The target was an archaeal S-adenosylmethionine decarboxylase proenzyme, the precursor of an enzyme of polyamine synthesis. The site was a face of β-strands and adjoining loops, where hydrophobic side chains mingled with histidines and charged groups.

Target sequence: MGIHIIAEFRGVDPSKISRVEVLRPILDSIVAKSGLHVVSSSFHQFQPYGVSAIYLLSESHFSVHTWPEYRYMALDIFTCGDDEPALKAFQLLLEEFKPEAVEKRIIRRDIFVGEN

Starting minibinder, 79 residues: GARASGEYTLAELERRFERAHARIRAVEPGSPLLRHYRRVFDEMKRRASSAPASEALVDHVRIFVDHLEDFAAYLERQQ

Computed backbone of the complex, before any changes:
Amino acid sequence: MGIHIIAEFRGVDPSKISRVEVLRPILDSIVAKSGLHVVSSSFHQFQPYGVSAIYLLSESHFSVHTWPEYRYMALDIFTCGDDEPALKAFQLLLEEFKPEAVEKRIIRRDIFVGEN
Amino acid sequence: GARASGEYTLAELERRFERAHARIRAVEPGSPLLRHYRRVFDEMKRRASSAPASEALVDHVRIFVDHLEDFAAYLERQQ
């Protein structure tokens, strides 16, 4: 059982997505407010700018990859079980980054729950 | 494998990515996740290949690939 949200944000303020020192606190806050439980995270700073961020969750994940030169972000939110944390995280991302255009796909896994 | 020596290359990580991607495709052919993960990996590789791959970059890409392998295993368990 789970929900998977993949999305592309276009027309994002490049100053928010260019550097780890700016983007990391923003994403940490969104994760905390959404109720996602982080096991660990990894951030990489590309030169001259751009960030790859991966949050490892218990049996779940959240990642963000940015291209400030194109004002663009690619997002991946996968959670097992309850849909609400992933949907809330996505809503908070929209409110924070205020993209001019969004492409979003939601995959719901109406899958057999639990083998013994 | 390659993890036994504590050393990875982007070439080894690409092979692992391709295997994990194929495992996902075998369970969910045509899934939009297939294109998404390929685009992300290809862009990380492209941005890395324009300069010598640092240890930090290789480790970050390894984390991405580890996660994808775990996700593939999750999908296989749900069959």

The binder lay against this face mainly through helices 2 and 3. All structures and changes in binding came from computation, not experiment. Each mutant was made from the incumbent, the best design so far, and compared with it.

The first mutation, R39K, altered a helix 2 arginine that formed a salt bridge with target E8. Computed binding held steady, and the starting design stayed. Lysine kept the bridge and hydrogen-bonded to target Y72, though it lay near the like charge of target R10. Either positive side chain seemed to serve.

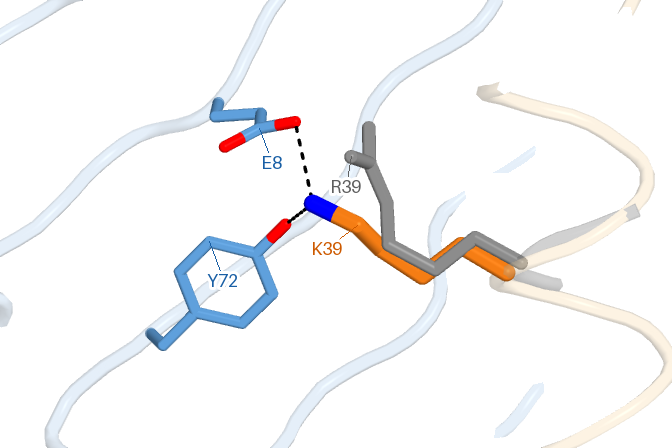
R39K, with the old side chain in gray, the new one in orange, and target E8 and Y72 in blue. Here and below, any dashes link polar atoms that lie close in one sampled model; a bond that most other predictions lack is treated as absent in the text.

P32N replaced a helix 2 proline resting against target I6, R105 and I107. Computed binding went down sharply. Asparagine retained only the contact with R105, suggesting that the nonpolar ring had suited the isoleucines much better than a polar amide did.

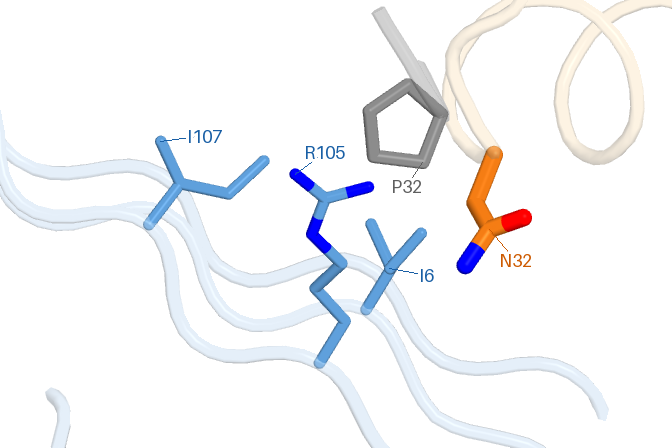
P32N beside target I6, R105 and I107.

Further along helix 2, V40S changed a valine that touched target H65. This sent computed binding down. Serine scarcely reached the histidine, probably because it was too small, and a new contact from binder M44 to that ring did not compensate.

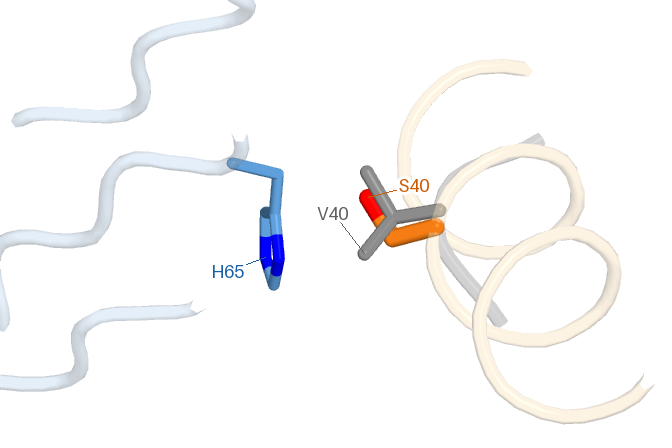
V40S with target H65.

On helix 3, L57Y exchanged a leucine lying against target H44 and F46. There was little change in computed binding. Tyrosine met the same partners, and binder M44 also reached F46, so the larger ring apparently fitted without adding much. Leucine was retained.

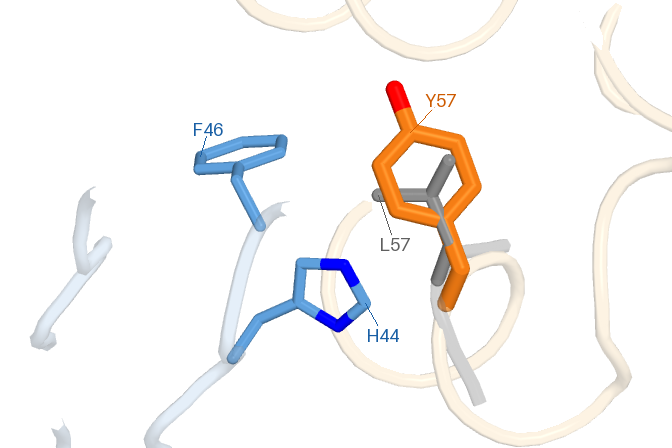
L57Y near target H44 and F46.

E43M substituted a helix 2 glutamate that leaned on target W67. Computed binding went up, and this mutant became the incumbent. Methionine lay against the same tryptophan. A flexible, nonpolar chain likely suited that ring better than a carboxylate, which is costly to remove from water.

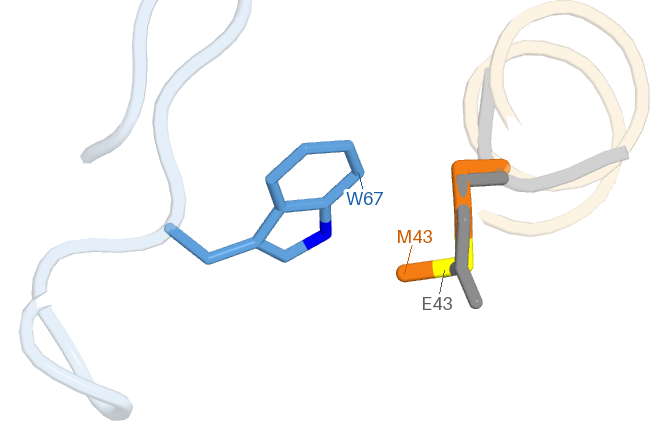
E43M alongside target W67.

In this new background, F64S replaced a helix 3 phenylalanine in contact with target I54. Computed binding went far down. Serine lost I54 and only grazed target H65, while binder E28 lost its salt bridge to target R109 and binder Y37 its hydrogen bond to target H61. Removing the ring may have left a hollow that unsettled the wider interface.

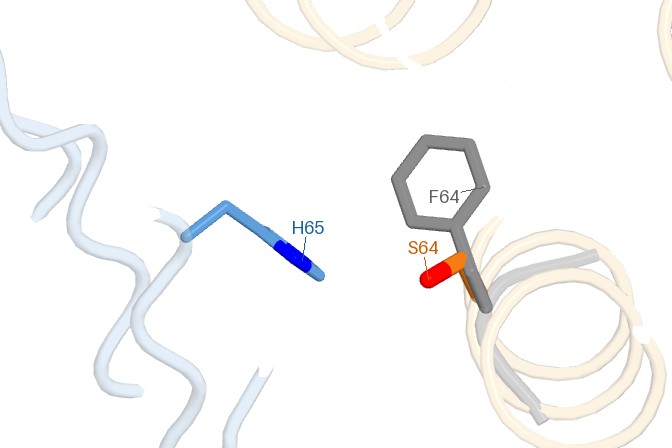
F64S with target H65, the old binder superimposed on the new pose.

H60S changed a helix 3 histidine that hydrogen-bonded to target S42 and S52 and nestled against target F43, H44 and I54. Here computed binding went down. Serine touched only target H44 and F46, and binder L57 and I63 lost contacts too. Although polar, it was presumably too short to reproduce the histidine's bonds.

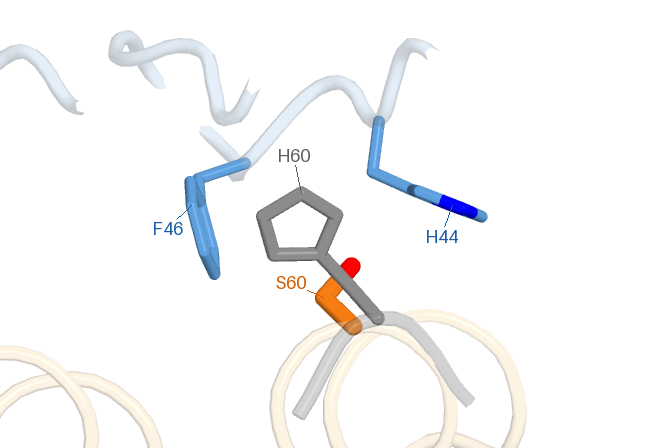
H60S with target H44 and F46, the old binder overlaid on the new pose.

H60L put leucine in place of the same histidine, the partner of target S42 and S52. The mutation drove computed binding steeply down. Leucine touched target S52 and I54 without hydrogen bonds, and binder F64 lost contact with I54. Together, the two substitutions suggested that this position needed both reach and polarity.

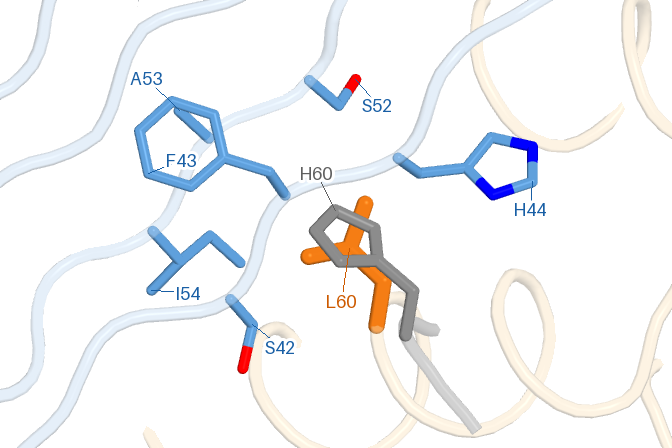
H60L among target S42, F43, H44, S52, A53 and I54.

A56K lengthened a helix 3 alanine that only brushed target H44. Computed binding stayed level, and the mutation was not kept. Lysine made equally little contact, as might be expected at the rim of an interface.

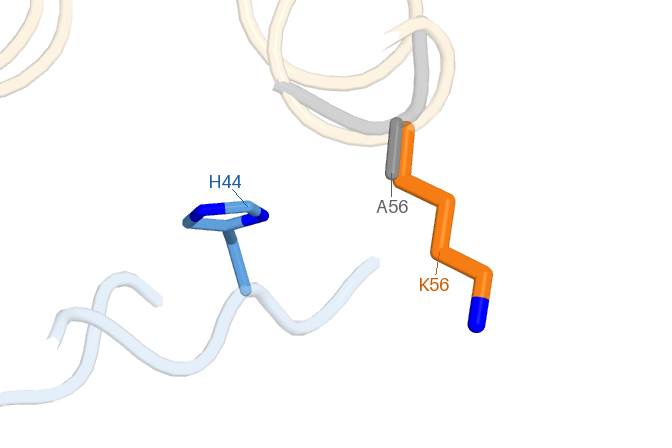
A56K near target H44.

Toward the other end of helix 3, L75W enlarged a leucine that rested on target R109. With tryptophan there, computed binding went down. The ring still met R109, and binder R35 now sat near the like charge of target R105, but the contacts offered no clear explanation.

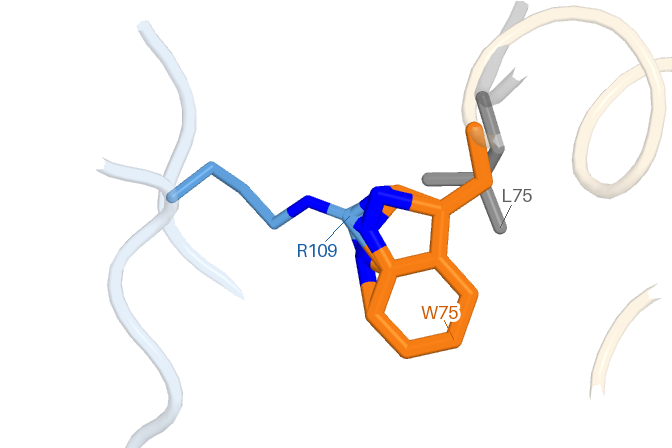
L75W beside target R109.

R39P revisited the helix 2 arginine, which in the incumbent paired with target E8 and hydrogen-bonded to target Y72. Computed binding moved down. Proline lost both interactions and hardly reached target W67. Since lysine had been tolerated, the missing charge was a plausible cause, although proline's tendency to disrupt helices could also have contributed.

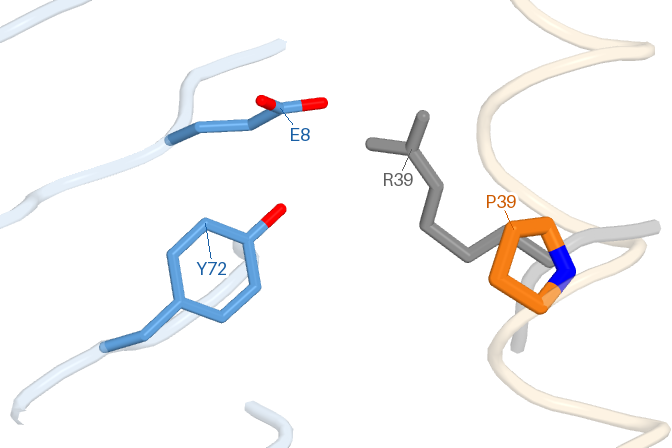
R39P with target E8 and Y72.

One helical turn away, H36K replaced a histidine lying against target I6 and D76. Computed binding went down by a wide margin. Lysine kept only I6 and formed no salt bridge with the aspartate, while binder Y37 lost its hydrogen bond to target H61. The fit of the compact ring evidently mattered more than a complementary charge.

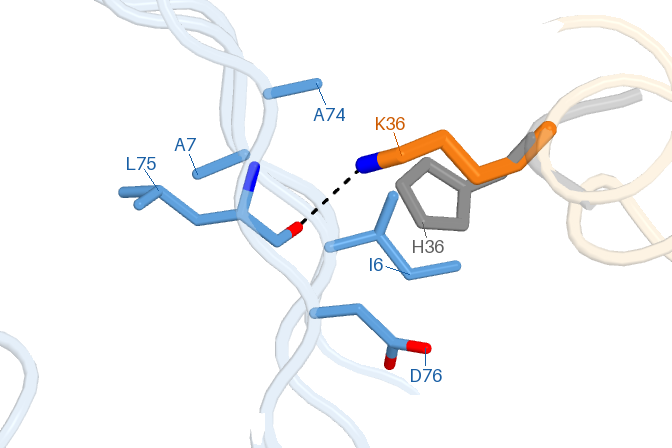
H36K amid target I6, A7, A74, L75 and D76.

V40N returned to the helix 2 valine on target H65. Computed binding was essentially unchanged, so valine stayed. Unlike serine, asparagine maintained the contact, implying that sufficient size counted for more here than hydrophobicity.

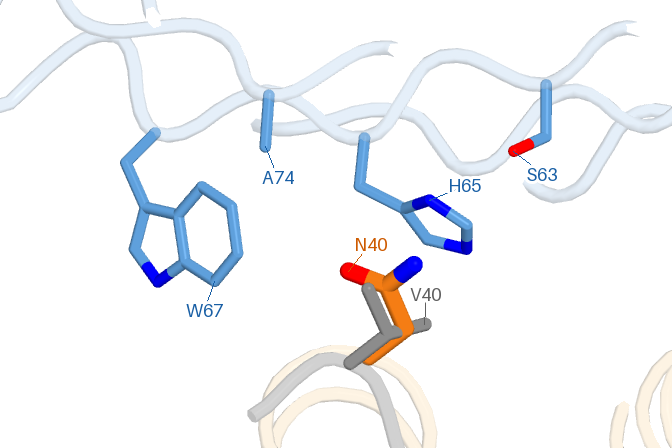
V40N with target S63, H65, W67 and A74.

F64Y added a hydroxyl to the helix 3 phenylalanine that sat on target I54. This brought computed binding up, and the mutant, still carrying E43M, became the incumbent. Tyrosine preserved the I54 contact and extended to target H65. Elsewhere, binder M44 met target F46 and binder R77 formed a salt bridge with target E59, while binder Y37 gave up some contacts. Keeping the ring while reaching further probably helped, though no hydrogen bond from the new hydroxyl to the target appeared.

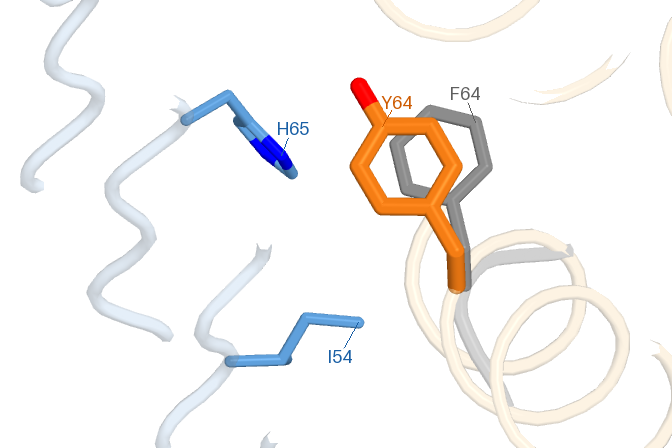
F64Y alongside target I54 and H65.

S54D altered a serine in the binder loop before helix 3, where it just skimmed target H44. Computed binding remained about the same, and the incumbent stood. Aspartate was similarly peripheral. The recently gained contacts of binder M44 and R77 disappeared as binder R47 bonded to the backbone of target Y49, hinting that neither was essential.

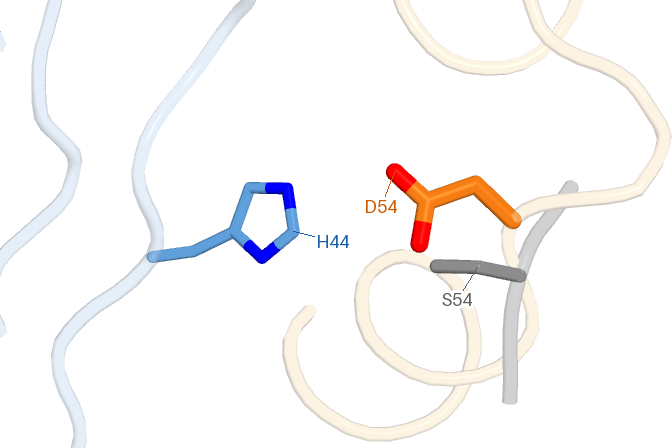
S54D near target H44.

D66E extended a helix 3 aspartate that had no consistent partner on the target. The swap left computed binding much as it was and was not adopted. Glutamate found no partner either, so an unchanged charge away from the site presumably mattered little.

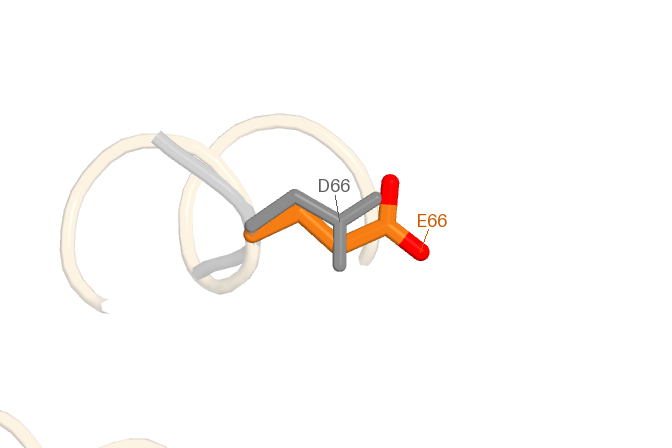
D66E, with no target residue near enough to be shown.

The best design overall was E43M+F64Y, which had a confidently modelled interface and higher computed binding than the start.

Final sequence: GARASGEYTLAELERRFERAHARIRAVEPGSPLLRHYRRVFDMMKRRASSAPASEALVDHVRIYVDHLEDFAAYLERQQ

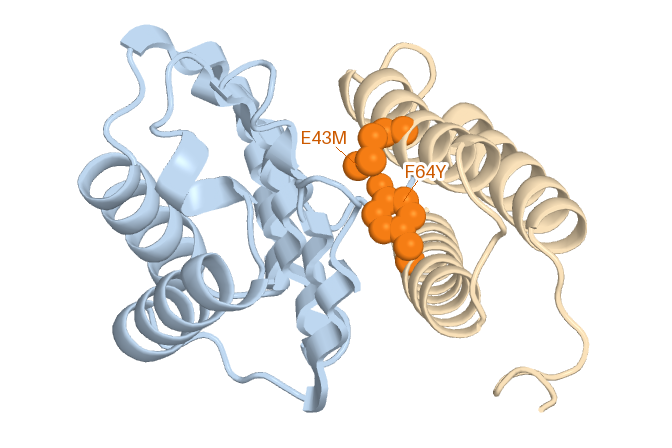
The final complex, with the target in pale blue, the binder in pale orange, and binder M43 and Y64 as orange spheres.

For this target, the predictions favored a binder anchored by well-fitted rings: P32 against target I6 and I107, H36 against target I6 and D76, H60 hydrogen-bonded to target S42 and S52, and an aromatic residue at position 64 on target I54, preferably tyrosine reaching target H65. Around these, they preferred methionine to glutamate at binder position 43 beside target W67, a positive side chain at 39 for target E8, and enough bulk at 40 to meet target H65. Binder L33, Y37, F71 and Y74 also lined the interface but went untested, while the mutations tried at 54, 56, 57 and 66 made little difference. The changes to avoid, by these predictions, were shrinking contact residues to serine, trading the anchoring rings for open chains, placing proline at 39, and enlarging binder L75 to tryptophan.